Side-chain swaps in a nanobody against an EthD domain-containing protein

Target, an EthD domain-containing protein from a Rhodospirillaceae bacterium: MLTLVFCLRRRPELSREEFQRYWRENHGPLMKSNMQAFDARKYQQWHTMGGPDADRIMYSRGGSDDYDGVAVVWWDDLAHFVAATGTDDGRVAGREMYKDELNFIDLENSPIFMTEVGYEATGVGGTDGADGAASL

Starting binder, a nanobody (VHH): EVKLVESGGGLVQPGGSLRLSCAASGSIVSSLDIGWYRQTPGKQRDLVADISVYGFLYYGDSVKGRFTISRDNTKNTVYLQMNSLKPEDTAVYYCYGLDVDDEEYWGQGTQVTVSS

Structure prediction before any mutation:
């Protein structure tokens, strides 16, 4: 599986709440309507959590500011993605999604990149000795 | 208003090289599906190469491996590097752009002639 990862920062005139609401309520349905044109297998929005515990984690490595969310889209592989998004319908969908991104995303500061699974481990739930311990 | 201006065409011998440029104004090139079509007299325009809004490169079958499209965002310009030119590459080459509103933009064309 190929995964497109889009790490989003909001436009400066929006609060995180306004950004996440637009993303869920406007952009999400638009992406859903274009899933067939992209031949995309799955789409998820991961909305950044706030609050003191989230802040503690965010600063635990001395890193920069967090993102407002992460969009994740799945295709079978890179060849599948390039072929599907290169069709007439896929190109129309791509331009439509780009147009809507301009409404709420600070594109210059929102990196987008392709990933694949490099390593995977499954946790074991419950007490010690069970296979499949807690996930990440 | 988006405007596309081609340059770099000319006469070249078979096996030679040319580099075409398409300078854009009125929009940034990264916001367009942008690239090159070519036309011989009496035929329809054929895709040579383009770059999607995702930045992926697409080539017509007859030019794969010989032509390279690229984009320079600092100059707001798209290039077509044409290597190993053949007489059948003789055509008028047009820069073509398609914006997020599906509006089409065409350059005026530049002649490329490959002649022994």
């Amino acid at each position: 599986m190929l995964t497109l990862v889009f790490c989003l920062r909001r436009r400066p005139e929006l609060s995180r709440e306004e950004f996440q609401r637009y993303w869920r309520e406007n952009h999400g349905p638009l992406m859903k309507s274009n899933m067939q044109a992209f031949d995309a297998r799955k789409y998820q929005q991961w909305h950044t959590m706030g609050g003191p515990d989230a802040d503690r984690i965010m600063y635990s490595r001395g890193g920069s500011d967090d993102y407002d969310g992460v969009a994740v889209v799945w295709w079978d592989d890179l060849a599948h993605f390039v072929a599907a998004t290169g069709t007439d319908d896929g190109r129309v969908a791509g331009r439509e999604m780009y147009k809507d991104e301009l409404n709420f995303i600070d594109l210059e500061n929102s990196p987008i990149f392709m990933t694949e699974v490099g390593y995977e481990a499954t946790g074991v739930g419950g007490t010690d000795g069970a296979d499949g311990a807690a996930s990440l | 208003e988006v405007k596309l201006v081609e340059s770099g065409g000319g006469l070249v011998q078979p096996g030679g090289s040319l580099r075409l440029s398409c300078a854009a104004s009125g929009s940034i090139v990264s916001s367009l599906d942008i690239g090159w079509y070519r036309q011989t007299p009496g035929k329809q325009r054929d895709l040579v190469a383009d770059i999607s809004v995702y930045g992926f490169l697409y080539y017509g079958d007859s030019v794969k491996g010989r032509f390279t499209i690229s984009r320079d965002n600092t100059k707001n310009t798209v290039y077509l590097q044409m290597n190993s030119l053949k007489p059948e590459d003789t055509a008028v080459y047009y820069c073509y752009g398609l914006d997020v509103d599906d509006e089409e933009y065409w350059g005026q064309g530049t002649q490329v002639t490959v002649s022994s």

The site is a largely helical face of the target, where the positive charges of R91, R95 and K99 lie beside F81, G94 and Y98. The binder approaches it with all three of its binding loops, CDR1, CDR2 and CDR3. Numbering runs sequentially along each chain and follows no antibody scheme. Every structure and binding outcome here is a prediction from modeling, not a measurement. Each variant is built on the current lead, initially the starting binder, and compared with it.

1. The Y58S variant's predicted affinity for the target is about maintained. The binder's Y58, in CDR2, rests against the target's G86 and R91, whereas serine makes a hydrogen bond to R91. The new polar contact may roughly make up for the lost ring surface. The swap is not carried forward.

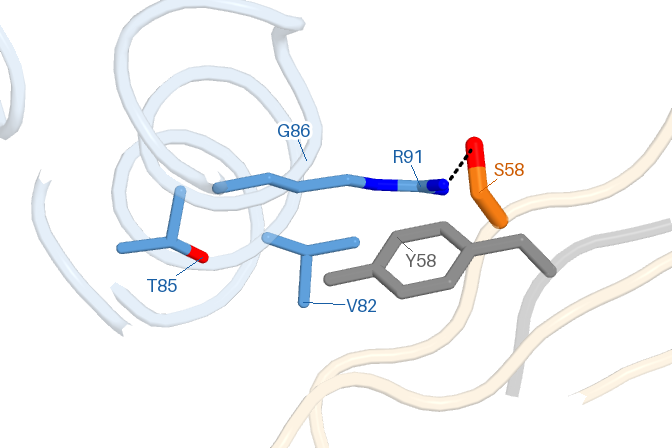
Y58S beside the target's V82, T85, G86 and R91, with the old side chain in gray, the new one in orange and target residues in blue. These views use one predicted model apiece and draw its polar contacts as dashes; the text goes by what most predictions agree on, which may be fewer bonds.

2. In our computational screen, D33E+D102W is predicted to weaken binding greatly. In the current lead, D33 of CDR1 forms salt bridges with the target's R91 and R95, and D102 of CDR3 forms another with R95. The variant cannot be placed reliably on the target, so its contacts are unknown. Glutamate keeps the charge but reaches farther, while tryptophan replaces a charge with a bulky ring. Either could upset the pairing with the arginines, and both swaps are dropped.

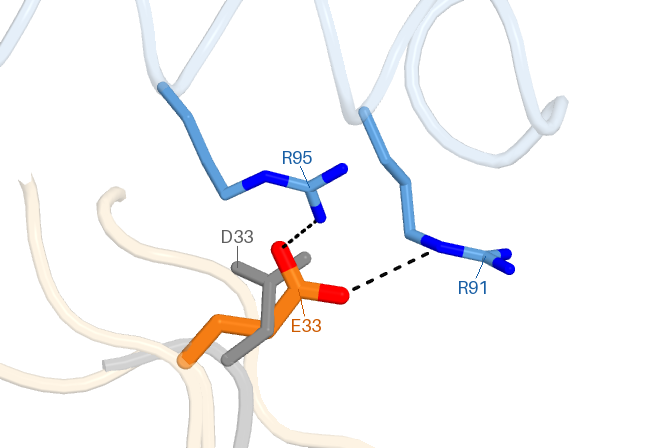
D33E with the target's R91 and R95.

3. For the S31L variant, we'd expect binding to be stronger than the current lead's. The binder's S31, in CDR1, lies against the target's Y98, yet the leucine replacing it makes no lasting contact. Instead, the neighboring L32 now meets the target's R95 and Y98, and the binder's V53 moves from R95 to G94. The benefit seems indirect, perhaps a resettling of the loop that brings L32 to the surface. S31L becomes the current lead.

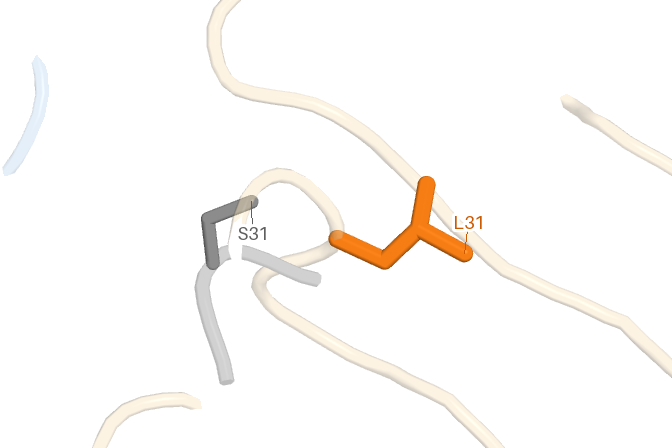
S31L, with the old binder laid onto the new pose and no target residue near enough to draw.

4. Computationally, the binder carrying L32Y binds unfavorably compared with the current lead. Leucine and tyrosine at this CDR1 position both lie against the target's R95 and Y98, so the contacts do not explain the decline. The larger, stiffer ring may simply fit less comfortably. L32 stays.

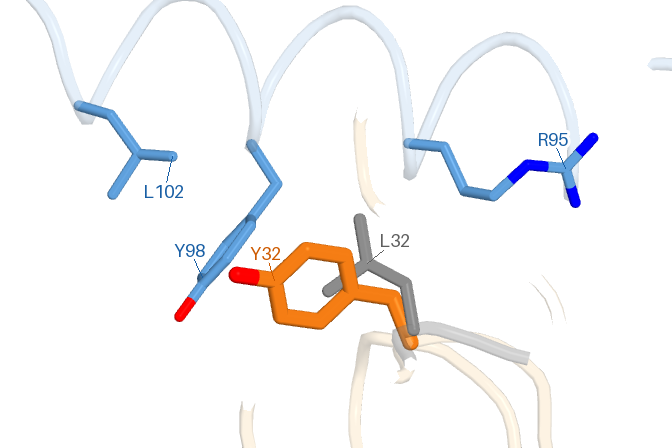
L32Y among the target's R95, Y98 and L102.

5. The S52E+V100N variant's predicted affinity for the target falls sharply. In the current lead, S52 of CDR2 only grazes the target's R91, while V100 of CDR3 nestles against Y98 and K99. Modeling finds no dependable arrangement for the new complex. Asparagine puts a polar amide where valine offers a nonpolar surface, and glutamate adds length and charge at the interface. Either or both could be responsible, and neither is kept.

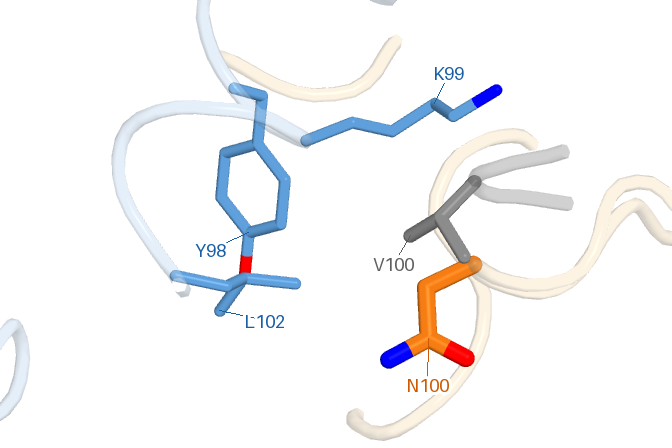
V100N beside the target's Y98, K99 and L102.

6. In our computational screen, L98S is predicted to weaken binding by a large margin. The binder's L98, in CDR3, leans on the target's R95. Serine holds no consistent contact, and the salt bridge from the binder's D101 to the target's K99 also disappears. Arginine has a hydrocarbon stem as well as a charged tip, and a large side chain probably covers that stem while steadying CDR3. L98 is retained.

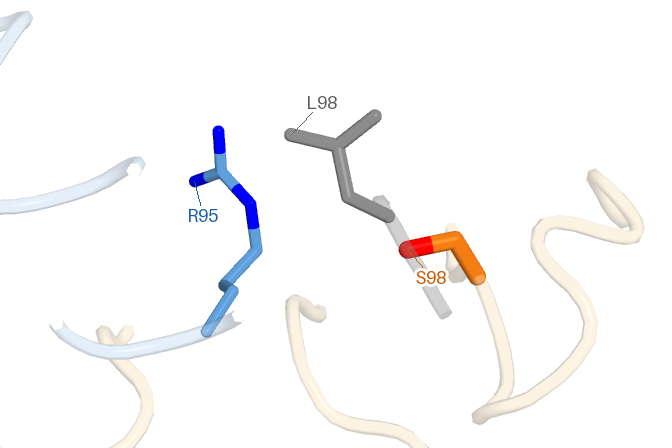
L98S next to the target's R95.

7. For the S52N variant, we'd expect tighter binding than the current lead's. Where the binder's S52 just brushes the target's R91, asparagine forms a hydrogen bond to the backbone of the target's T85. Its amide extends farther than the serine hydroxyl and plausibly gives CDR2 an extra anchor without adding charge. The current lead now carries S31L+S52N.

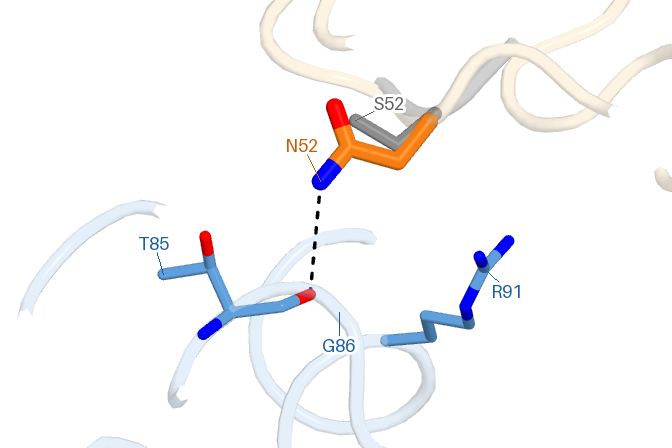
S52N near the target's T85, G86 and R91.

8. Computationally, the binder carrying N52D binds less well than the current lead. The hydrogen bond to the target's T85 backbone is gone, and aspartate makes only glancing contact with R91. The binder's Y58 also loses its hold on the target's V82, including a backbone hydrogen bond. Aspartate has nearly the shape of asparagine but cannot donate a hydrogen bond, which suggests that the donor matters more here than a negative charge near an arginine. N52 stays.

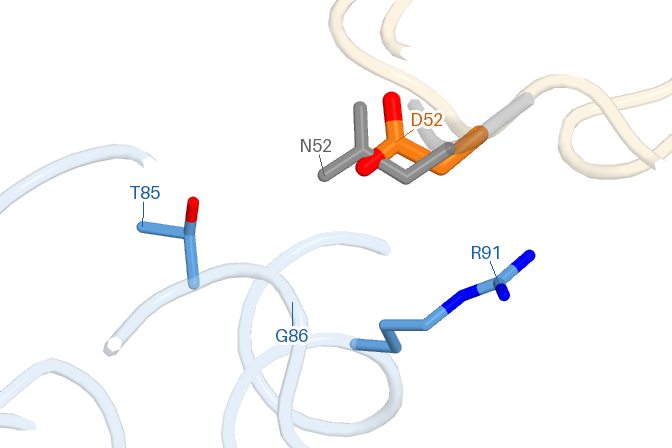
N52D with the target's T85, G86 and R91.

9. The Y54T+D102K variant's predicted affinity for the target decreases. The binder's Y54, in CDR2, by now sits against the target's F81 and T85, and the smaller threonine keeps only F81. In CDR3, D102 gives up its salt bridge with the target's R95, and lysine finds no stable partner. Reduced surface contact and a positive charge near arginine are both plausible costs, but this pair cannot separate them. Both swaps are set aside.

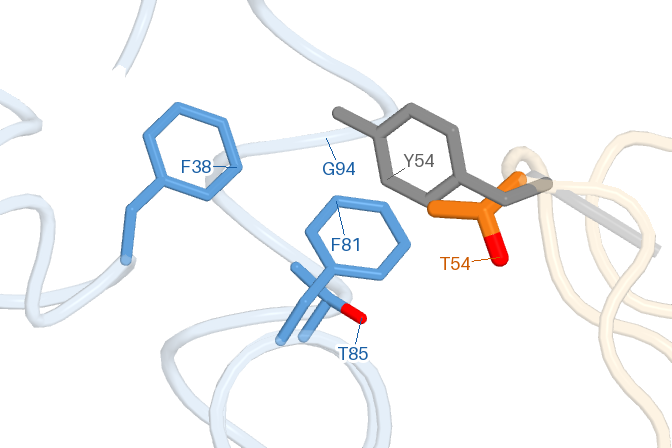
Y54T among the target's F38, F81, T85 and G94.

10. In our computational screen, V29Y+Y54R is predicted to weaken binding. The binder's V29, in CDR1, skims the target's Y98, and tyrosine there makes no persistent contact. At binder position 54, arginine leaves the target's F81 and T85 to lie along Y98 and form a salt bridge with E101. The pose shifts, bringing the binder's L32, F56 and Y58 against the target's K99, T85 and T87, respectively. However, the binder's D33 loses its salt bridge to R91, N52 its hydrogen bond to T85, and V53 its contact with G94. The gains apparently fail to cover these losses, and neither swap is kept.

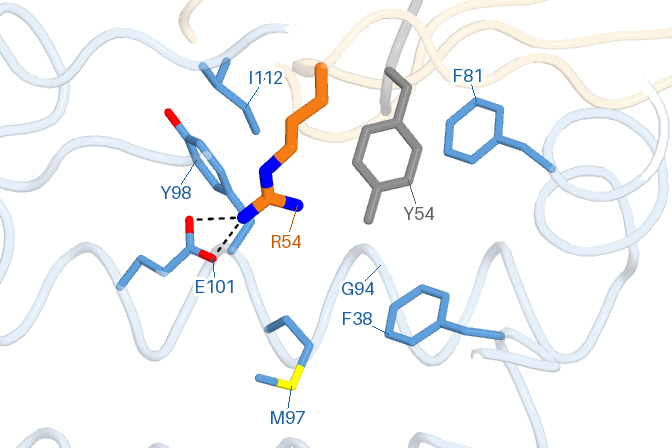
Y54R surrounded by the target's F38, F81, G94, M97, Y98, E101 and I112.

11. For the L98Y variant, we'd expect binding on par with the current lead's. Tyrosine at binder position 98 rests on the target's R95, just as leucine does. Together with the serine result, this suggests that the position needs enough bulk to cover the arginine, whether aliphatic or aromatic. The current lead keeps L98.

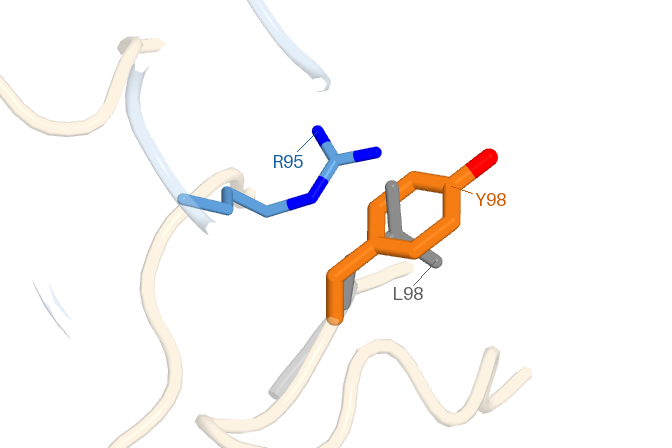
L98Y at binder position 98, beside the target's R95.

12. Computationally, the binder carrying F56W binds comparably to the current lead. The binder's F56, in CDR2, contacts the target's F81 and V82. Tryptophan keeps both and also reaches L78 and M114. This hydrophobic patch appears to accommodate either ring, though the contacts do not show why the broader one brings no advantage. F56 stays.

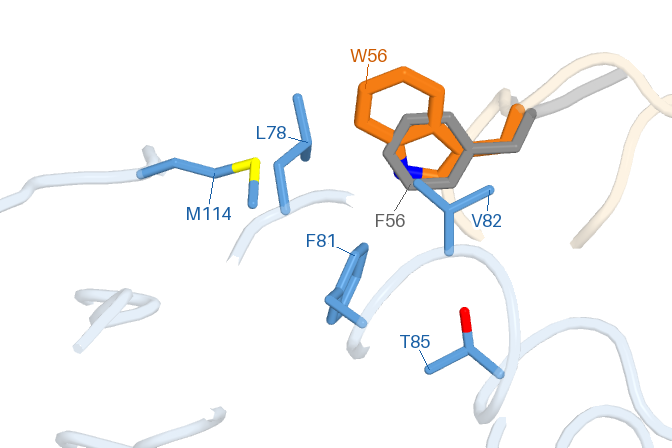
F56W against the target's L78, F81, V82, T85 and M114.

13. The L31H+V53P variant's predicted affinity for the target increases greatly. In CDR1, histidine lightly touches the target's Y98, where leucine has no regular partner. In CDR2, valine contacts the target's G94 and Y98, and proline keeps only Y98. The larger changes lie elsewhere, because the pose shifts. The binder's Y54 now reaches the target's F6, on a strand, and hydrogen-bonds to the backbone of M97, while L47 in the binder's framework meets R91. The binder's L32 leaves R95 and Y98, and D33 loses its salt bridge to R91. Proline restricts the backbone and might shape CDR2 so that Y54 sits deeper, but neither swap is tested alone, so the credit belongs to the pair. Both join the current lead.

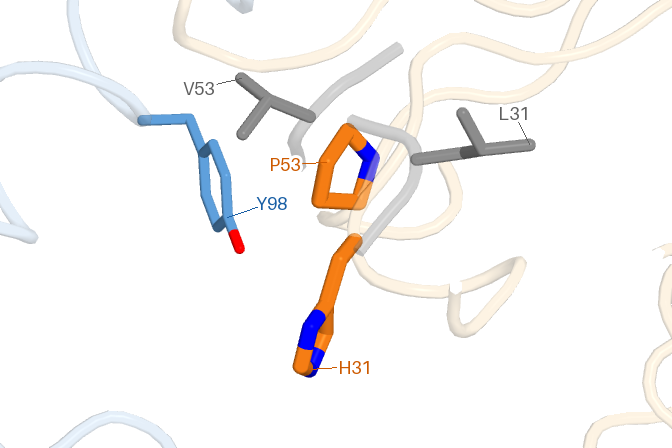
L31H+V53P with the target's Y98, the old binder laid onto the new pose.

14. In our computational screen, N52T is predicted to weaken binding severely. In the shifted pose, the binder's N52 makes only slight contact with the target's G94, and threonine maintains none. The notable loss is at the binder's Y54, which parts from the target's F6 and M97 and gives up its hydrogen bond to the M97 backbone. Asparagine may now be supporting the shape of CDR2, a role that threonine, branched close to the backbone, could fill poorly. N52 is retained.

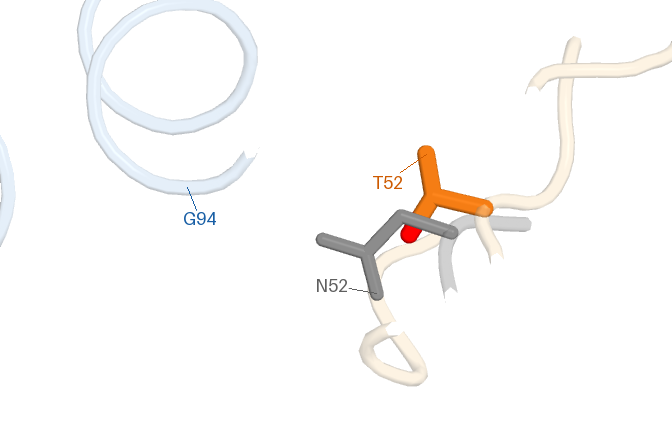
N52T near the target's G94.

15. For the I28G+S30R variant, we'd expect binding to be about equal to the current lead's. Neither isoleucine nor glycine at binder position 28 engages the target consistently. Farther along CDR1, S30 grazes the target's Y98, whereas arginine reaches E108 and forms a salt bridge. The binder's H31 also settles against the target's Y98 with a hydrogen bond. An exposed salt bridge may be worth little, or glycine's flexibility may offset the gains. The pair is not carried forward.

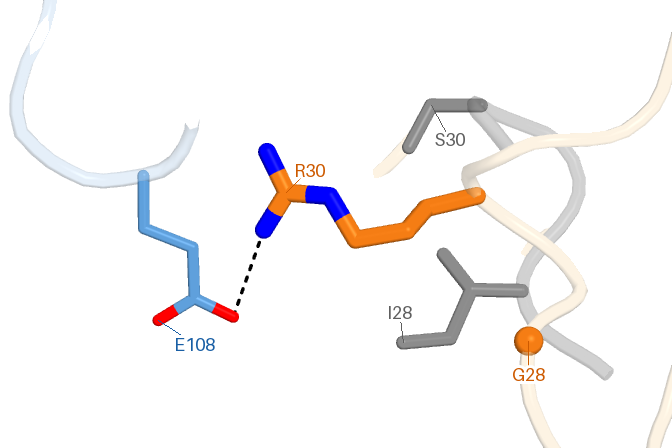
I28G+S30R with the target's E108.

The best design overall is the lead from variant 13, which differs from the start by S31H+S52N+V53P. It is predicted to bind far more strongly than the starting binder, and its interface is modeled with confidence.

Final binder: EVKLVESGGGLVQPGGSLRLSCAASGSIVSHLDIGWYRQTPGKQRDLVADINPYGFLYYGDSVKGRFTISRDNTKNTVYLQMNSLKPEDTAVYYCYGLDVDDEEYWGQGTQVTVSS

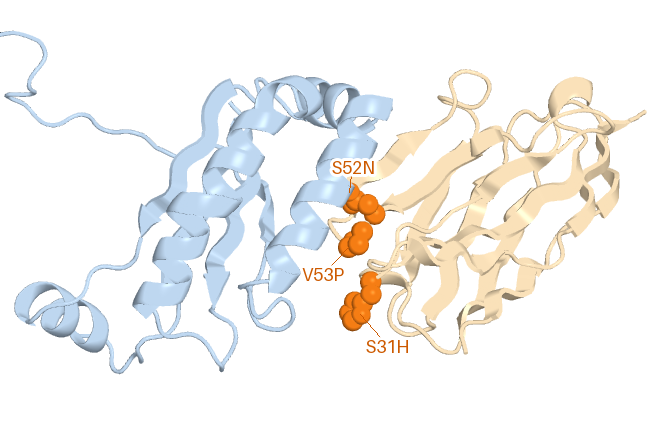
The final complex, with the target in pale blue, the binder in pale orange and the side chains that differ from the start as orange spheres.

For this target, the predictions favor aromatic side chains on a well-supported CDR2. The binder's Y54 lies among the target's F6, G94, M97, Y98, E101 and I112, with hydrogen bonds to E101 and to the backbone of M97 and Y98. Both variants that replace it fare worse, though each carries a second swap. The binder's F56 covers the target's L4, F81 and T85, and Y58 spans G86, T87, D88 and R91, hydrogen-bonding to D88. These two positions look more forgiving, since tryptophan at 56 and serine at 58 are tolerated in earlier leads. Asparagine is the preferred residue of those tried at binder position 52, and H31 and P53 are favored as a pair.

The predictions also favor meeting the target's positive residues with both charge and nonpolar surface. The binder's D33 pairs with R95, D50 with R91, and D102 with R95 and K99, while D99 adds a backbone hydrogen bond to R95. The binder's L47 lies against R91, position 98 needs a large side chain over R95, and the nonpolar V100 contacts the target's Y98, K99 and L102.

The modeled outcomes argue against serine at binder position 98, aspartate or threonine at 52, and tyrosine at 32. With less certainty, because the evidence comes from paired swaps, they also discourage altering D33, V100 or D102. Extra contacts at the margins, such as those to the target's L78 or E108, bring no predicted gain in the variants that make them.